# Minibinder design against the bacterial glycine cleavage system H protein

A phenylalanine on a surface strand marked this site on the bacterial glycine cleavage system H protein. Around it lay valines, a short loop and several acidic side chains. The binder was a helical protein of 65 residues. All structures and binding effects described here came from computer prediction, and none was measured at the bench.

Target sequence: MSGLPENLAYTDSHAWLRKDDDGLVTLGVTEYGQSLLGDLVFIQFPEIGAHIDEGDTIVTLESVKSAWDVLAPVTMTIEAINEELVDQPERVNEDAFGEGWLVRVRVNEELDTLMDADAYKDFASE

Starting binder sequence: MREEVERAFRLARLIAEALIEKGKKKEAIKVFREAYKLARKYLSLEEQKELIREYFRPLLEKIAQ

Co-folded model of the target and the binder:
Amino acid sequence: MSGLPENLAYTDSHAWLRKDDDGLVTLGVTEYGQSLLGDLVFIQFPEIGAHIDEGDTIVTLESVKSAWDVLAPVTMTIEAINEELVDQPERVNEDAFGEGWLVRVRVNEELDTLMDADAYKDFASE
Amino acid sequence: MREEVERAFRLARLIAEALIEKGKKKEAIKVFREAYKLARKYLSLEEQKELIREYFRPLLEKIAQ
């Protein structure tokens, strides 16, 4: 799992979170997570404006193998979705940390209780 | 709109199944995505999951083999 960006927070559902300069948080799935999931067919996005409680599903990723729910590590509000993934969900497989981002969210909590890159590396290697 | 989306899913399933039998997996996936866009536009997330599970999941599993 080389290549984990150090400036991100990580979850045990294989999500990454990045605090952006505009105060929002960008969320996607890790390179490792997309490799386990396989080729994406659909992404089921939430409605913009949706309030999602901690532990509830943010997005569902439908691959040829299975469906995965990406879970909210903290309560959040959906501010934007990556509209390009409606027709090109394979960008998640191709560029998970970049163009494969899923949603932009607003949170009222700090992310410092989530895993850093080293903790996630240890978690995902188990 | 549920019935109209469901008819599109039935048609997509028939077309995709034929494409899968010919080894045209990428084309079959595109057929599923076009039908899915109608479901995304008109149906709730729960209804979308129901239709995907009923009409598409078995064929997606064949593609995964």

That phenylalanine, the target's F42, was met by the binder's F32, R33 and Y36 from the second helix, and I52 and F56 from the third. The second helix also faced the target's E83, D87 and E90, while the third ran from the target's Q44 toward its loop at V64 to S66. Each variant was made from the running best, initially the starting design, and compared with it. Substitution positions always refer to the binder.

Variant 1. The substitutions R to V at position 33, I to E at position 52 and L to E at position 60 made predicted binding far weaker. R33 had hydrogen bonded to the target's backbone at L40 and V41 and paired with its E90, while I52 and L60 had covered the target's F42 and V41. The variant could not be placed reliably, so its contacts were unknown. Removing a positive charge and adding acids beside hydrophobic residues probably suited this acidic site poorly.

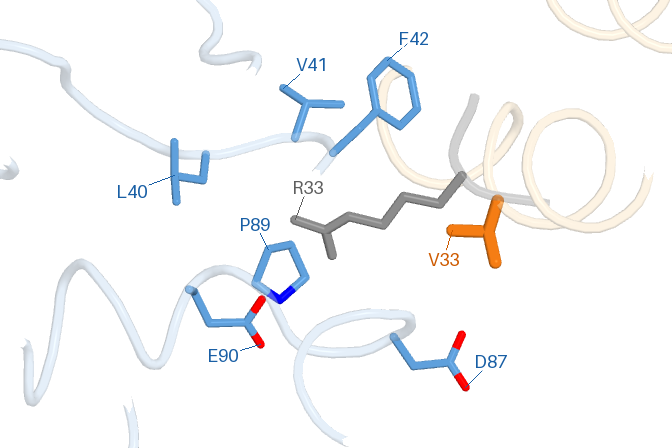
R to V at position 33, overlaid on the earlier pose near the target's V41, F42 and E90, with the old side chain gray, the new one orange and target residues blue. Throughout, dashed lines are the polar contacts of just the one model drawn; only those that persist from model to model count as bonds in the text.

Variant 2. With R to E at position 40, L to I at position 45 and K to R at position 49, the modelled interaction became much weaker. No dependable pose emerged. R40 had formed a salt bridge with the target's E83, K49 had engaged its Q44, T60 and D69, and L45 had only grazed the surface. The charge reversal facing E83 was a plausible cause, but was not tested separately.

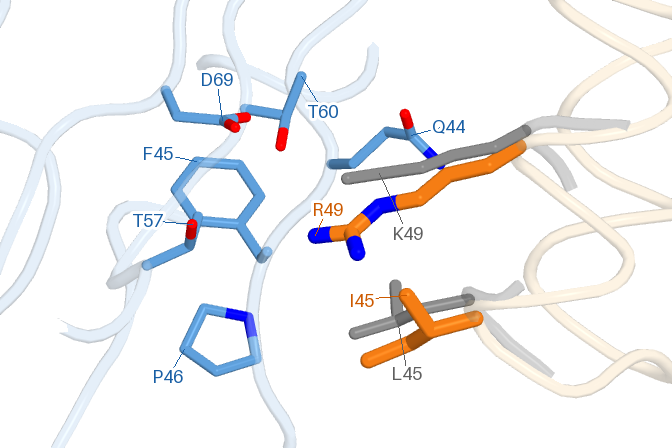
K to R at position 49 and L to I at position 45, overlaid on the earlier pose near the target's Q44, F45, T60 and D69.

Variant 3. L to P at position 45 weakened predicted binding. Leucine had brushed the target's Q44, F45 and P46, whereas proline rested against its E47. Farther away, the binder's F32 and R33 lost contact with the target's F42, and R33 lost its hydrogen bond to L40. The rigid proline may have shifted how the helices sat in this design.

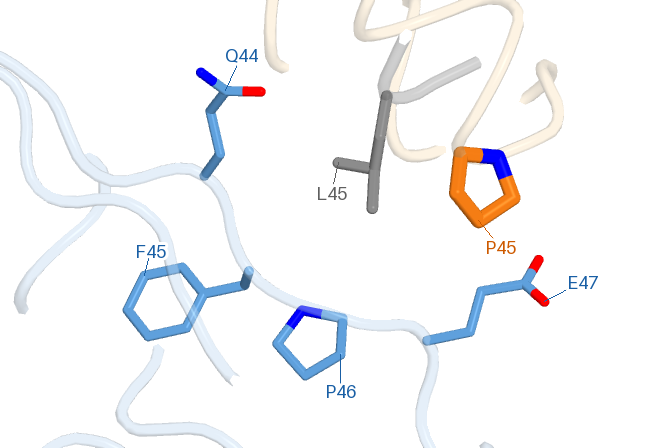
L to P at position 45, with the target's Q44, F45, P46 and E47.

Variant 4. After F to M at position 32, predicted binding was stronger, and this variant became the running best. Methionine lay against the target's F42, as phenylalanine had. The binder's Y36 gained a hydrogen bond to the target's I43 backbone, while R33 gained contact with D87 but let go of L40 and E90. A more flexible side chain may have let the helix settle differently.

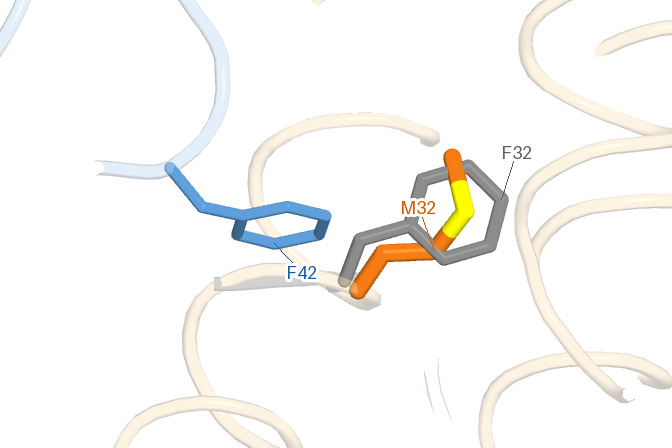
F to M at position 32, beside the target's F42.

Variant 5. Combining L to P at position 45 with L to R at position 60 left the modelled interaction far weaker. Proline again met the target's E47. Arginine exchanged leucine's contact with the target's V41 for a salt bridge to E62 and packing along V64, K65 and S66. Meanwhile the binder's M32 came away from the target's F42, and K49 from Q44 and T60. Those losses may have outweighed the new contacts.

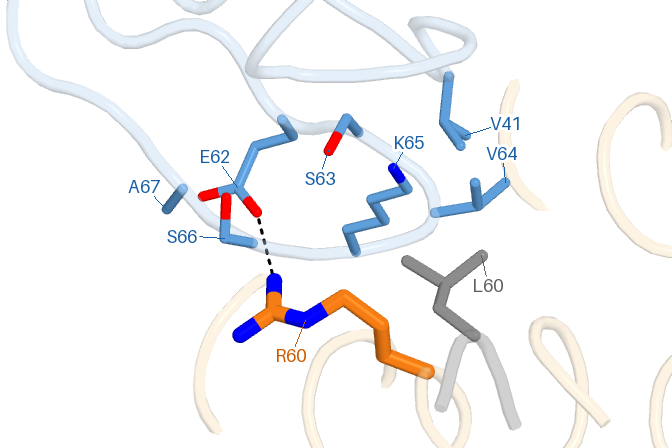
L to R at position 60, with the target's V41, E62 and V64 to S66.

Variant 6. R to K at position 40 gave weaker predicted binding. Arginine had paired with the target's E83, but lysine found no lasting partner in this model. The charge was unchanged, so arginine's longer reach and broader hydrogen-bonding group may have held the acid more reliably.

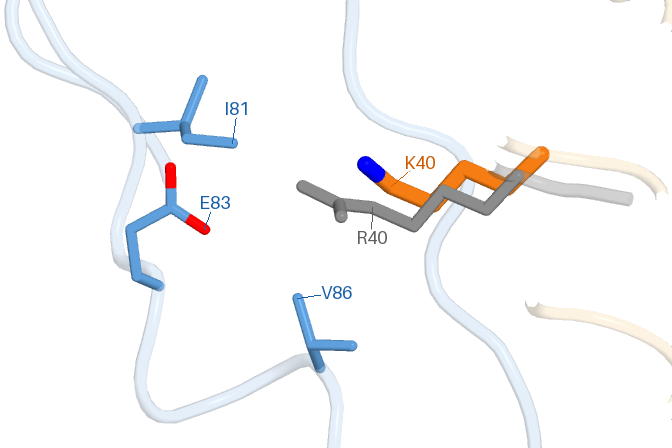
R to K at position 40, near the target's I81, E83 and V86.

Variant 7. For R to K at position 40, L to F at position 45 and R to N at position 57, predicted binding was much weaker. This time lysine did reach the target's E83 and V86, and phenylalanine lay against its Q44, F45 and T57. The short, neutral asparagine hardly reached the target's E62, giving up arginine's salt bridge there and its hold on S63 and S66. That loss was a likely contributor, and the binder's K49 also lost its hydrogen bond to the target's T60.

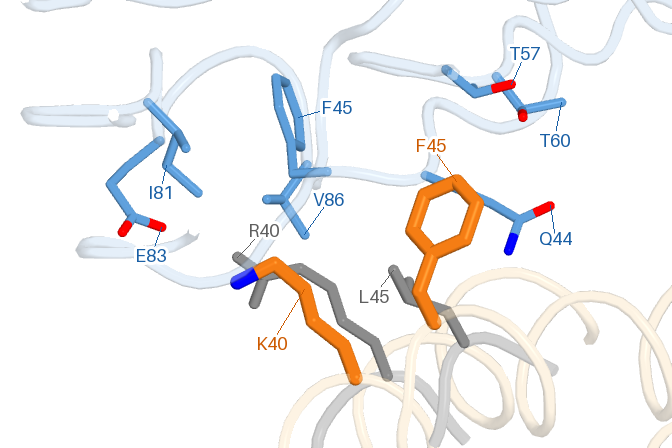
L to F at position 45 and R to K at position 40, with the target's Q44, F45, T57, E83 and V86.

Variant 8. The modelled interaction got weaker with K to E at position 49. Lysine had lain across the target's Q44 and T60 and hydrogen bonded to the latter, while glutamate made only glancing contact with them. Glutamate is shorter, and its charge may also have been unwelcome near the target's D69.

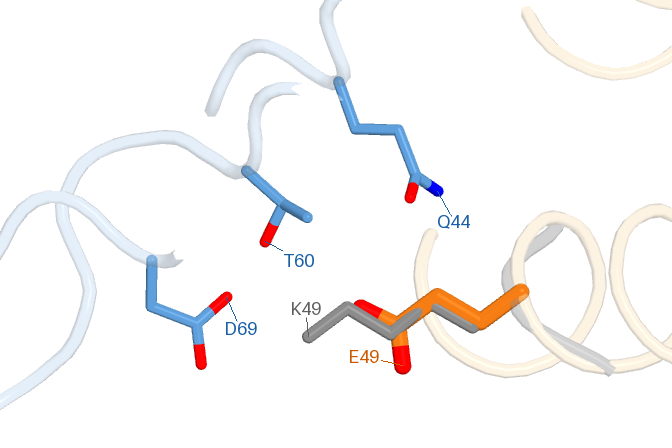
K to E at position 49, near the target's Q44, T60 and D69.

Variant 9. R to K at position 57 resulted in weaker predicted binding. Lysine kept the salt bridge with the target's E62, but lost the hydrogen bond to the S63 backbone and the contact with S66. Charge alone seemed insufficient here, perhaps because arginine's guanidinium group could serve the acid and the loop together.

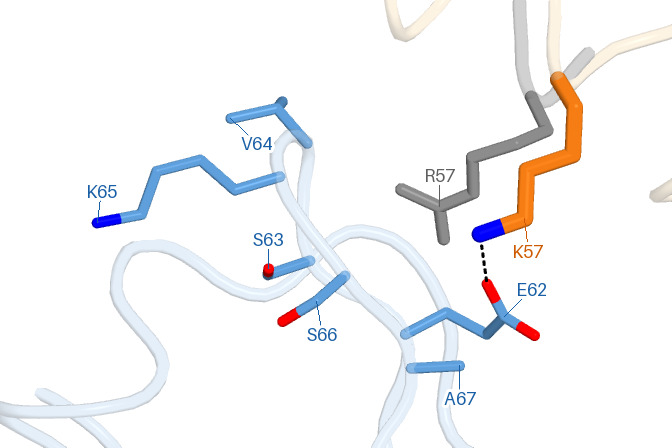
R to K at position 57, with the target's E62, S63 and S66.

Variant 10. Together, R to F at position 33, K to N at position 49 and R to Q at position 57 made the modelled interaction far weaker. The old side chains had hydrogen bonded to the target's V41, T60 and S63, respectively, and R57 had also paired with its E62. The variant's placement was too uncertain to assign new contacts. Losing so much positive charge against an acidic surface was a reasonable explanation.

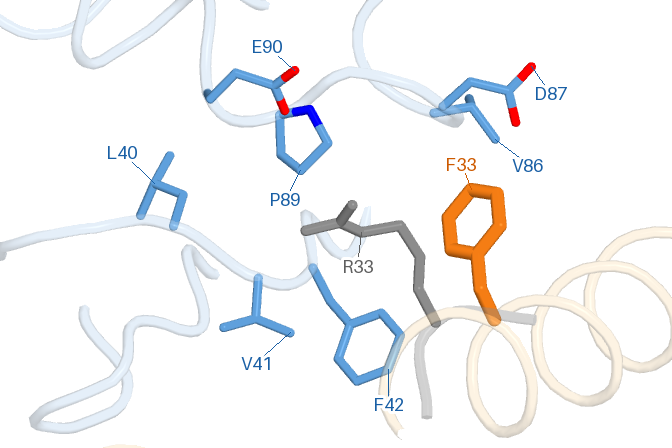
R to F at position 33, near the target's V41, F42, D87 and P89.

Variant 11. Predicted binding was weaker when R to K at position 40 was paired with I to F at position 52. Lysine kept the salt bridge to the target's E83 and touched V86, and phenylalanine met the target's F42 and E62, as isoleucine had. The binder's L60 gained contact with F42, but Y36 lost the target's I43 and Q44, and K49 lost its hydrogen bond to T60. The larger ring may have displaced its neighbours, though the lysine had already been unfavorable alone.

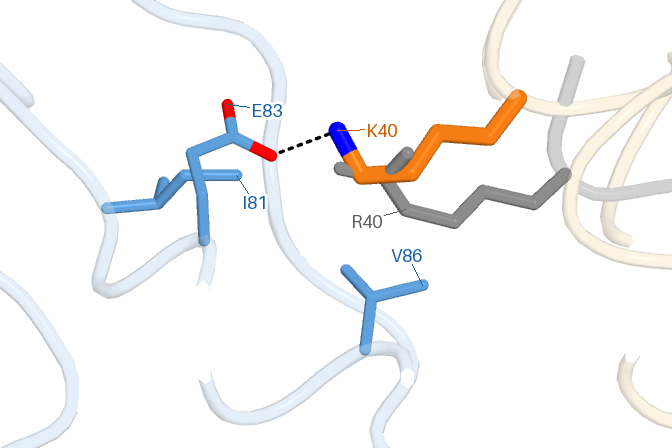
R to K at position 40, with the target's I81, E83 and V86.

Variant 12. Y to H at position 36 and R to H at position 40 made the modelled interaction stronger, and both were carried into the new running best. H36 stayed on the target's F42 but lacked tyrosine's contacts with I43 and Q44. H40 replaced the salt bridge to the target's E83 with a hydrogen bond and nestled against its F45 and V86. The binder's L45 now packed against the target's Q44, F45 and V59, although K49 lost its hydrogen bond to T60. The compact rings may have allowed a closer fit, but neither was tested alone.

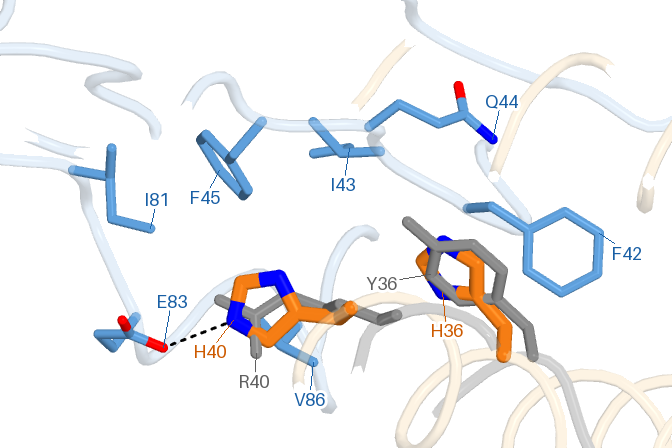
R to H at position 40 and Y to H at position 36, with the target's F42, F45, E83 and V86.

Variant 13. With I to W at position 29, predicted binding became far weaker. Isoleucine had touched the target's V41, and tryptophan touched both V41 and V64. No loss appeared elsewhere, so the contacts did not explain the result.

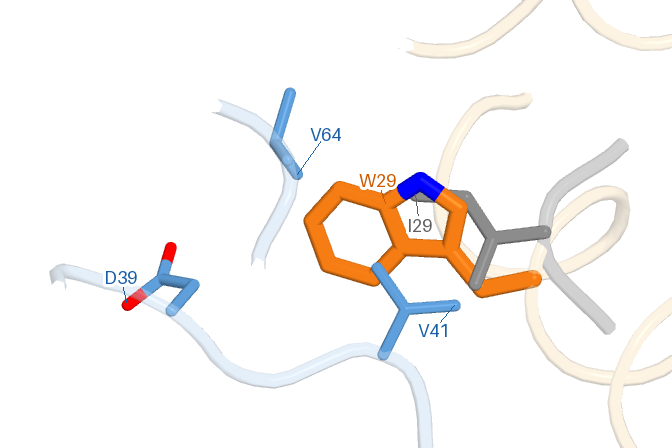
I to W at position 29, beside the target's V41 and V64.

Variant 14. The set of H to L at position 36, L to F at position 45 and Q to S at position 48 weakened the modelled interaction. L36 kept the contact with the target's F42, and the new phenylalanine retained leucine's partners while adding a backbone hydrogen bond to the target's Q44. Serine scarcely reached Q44, which glutamine had packed against. The binder's R33 and R57 gained contacts, but H40 lost the target's E83 and V86, and K49 lost T60. Loosening H40 may have cost more than the gains returned.

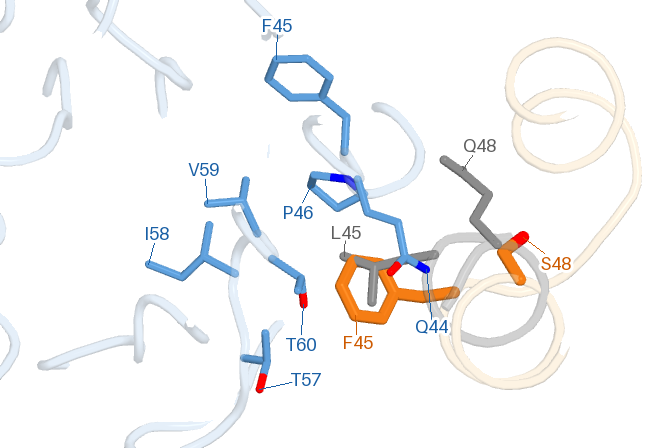
L to F at position 45 and Q to S at position 48, with the target's Q44, F45, T57 and V59.

Variant 15. R to E at position 33, K to M at position 37 and K to Q at position 49 produced much weaker predicted binding. E33 touched the target's F42 but lost arginine's links to V41, P89 and E90. M37 still met the target's D87, without lysine's salt bridge, and Q49 hydrogen bonded to T60 but no longer paired with D69. Stripping away these charge pairs probably accounted for much of the decline.

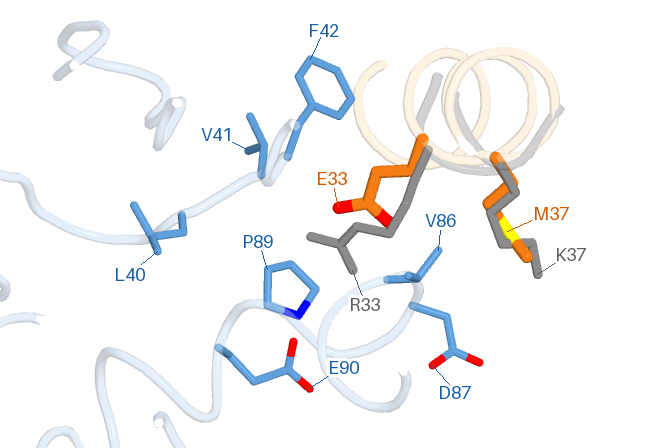
R to E at position 33 and K to M at position 37, with the target's F42, V86, D87 and E90.

Variant 16. When I to W at position 29, L to P at position 45 and L to R at position 60 were combined, predicted binding was stronger, and the variant became the running best. W29 spanned the target's V41 and V64. P45 met the target's P46 and E47 in place of leucine's partners around Q44. R60 left the target's V41, paired with E62, lay along V64 to S66 and hydrogen bonded to the S63 and S66 backbone. The binder's F56 gained contact with V41 and E62, and R33 regained L40, while M32, Q48 and K49 lost contacts. Each substitution had previously appeared in a variant that fared worse. Tryptophan may have needed the room that leucine vacated near V41, but the histidines had also arrived since variant 5, so the cause remained uncertain.

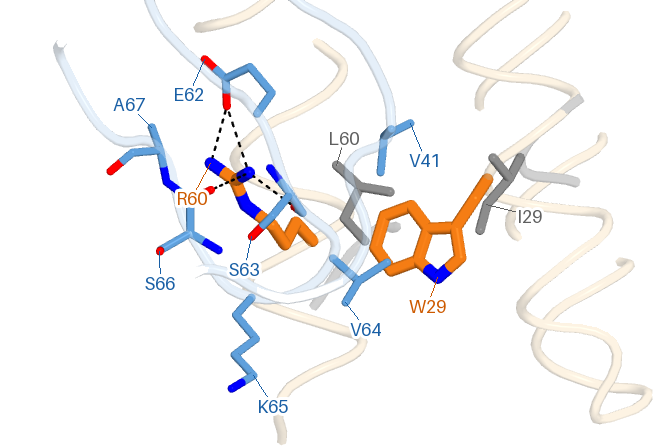
L to R at position 60 and I to W at position 29, with the target's V41, E62 and S63 to S66.

Variant 16 was the overall best, with a confidently modelled interface and far stronger predicted binding than the start. It carried W29, M32, H36, H40, P45 and R60.

Final binder sequence: MREEVERAFRLARLIAEALIEKGKKKEAWKVMREAHKLAHKYLSPEEQKELIREYFRPLREKIAQ

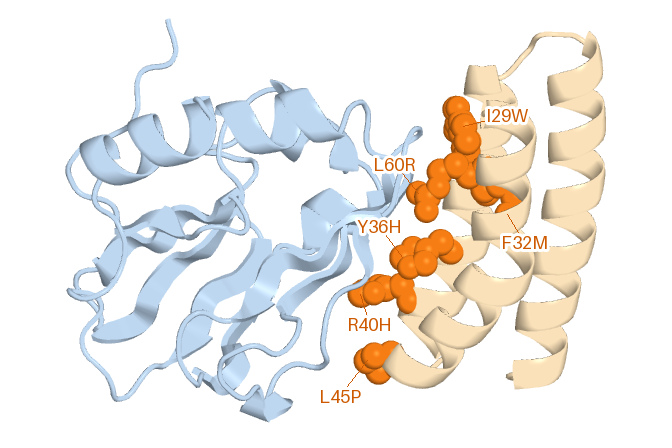
The final complex, with the target pale blue, the binder pale orange and side chains that differ from the start shown as orange spheres.

The predictions favored a covered hydrophobic centre bordered by positive charge. The binder's H36, I52 and F56 covered the target's F42, with W29 and F56 on V41. On one side, the binder's R33 reached the target's backbone and E90, and K37 paired with D87. On the other, R57 and R60 paired with the target's E62, and R60 also gripped the loop backbone. At position 40, histidine, introduced with H36, combined a hydrogen bond to the target's E83 with packing on its F45 and V86.

The predictions disfavored variants that put acids on the binding face, removed several basic side chains, or swapped arginine for lysine at position 40 or 57. They favored W29, P45 and R60 only as a set, in the design that already held both histidines, so these were better kept together than borrowed singly.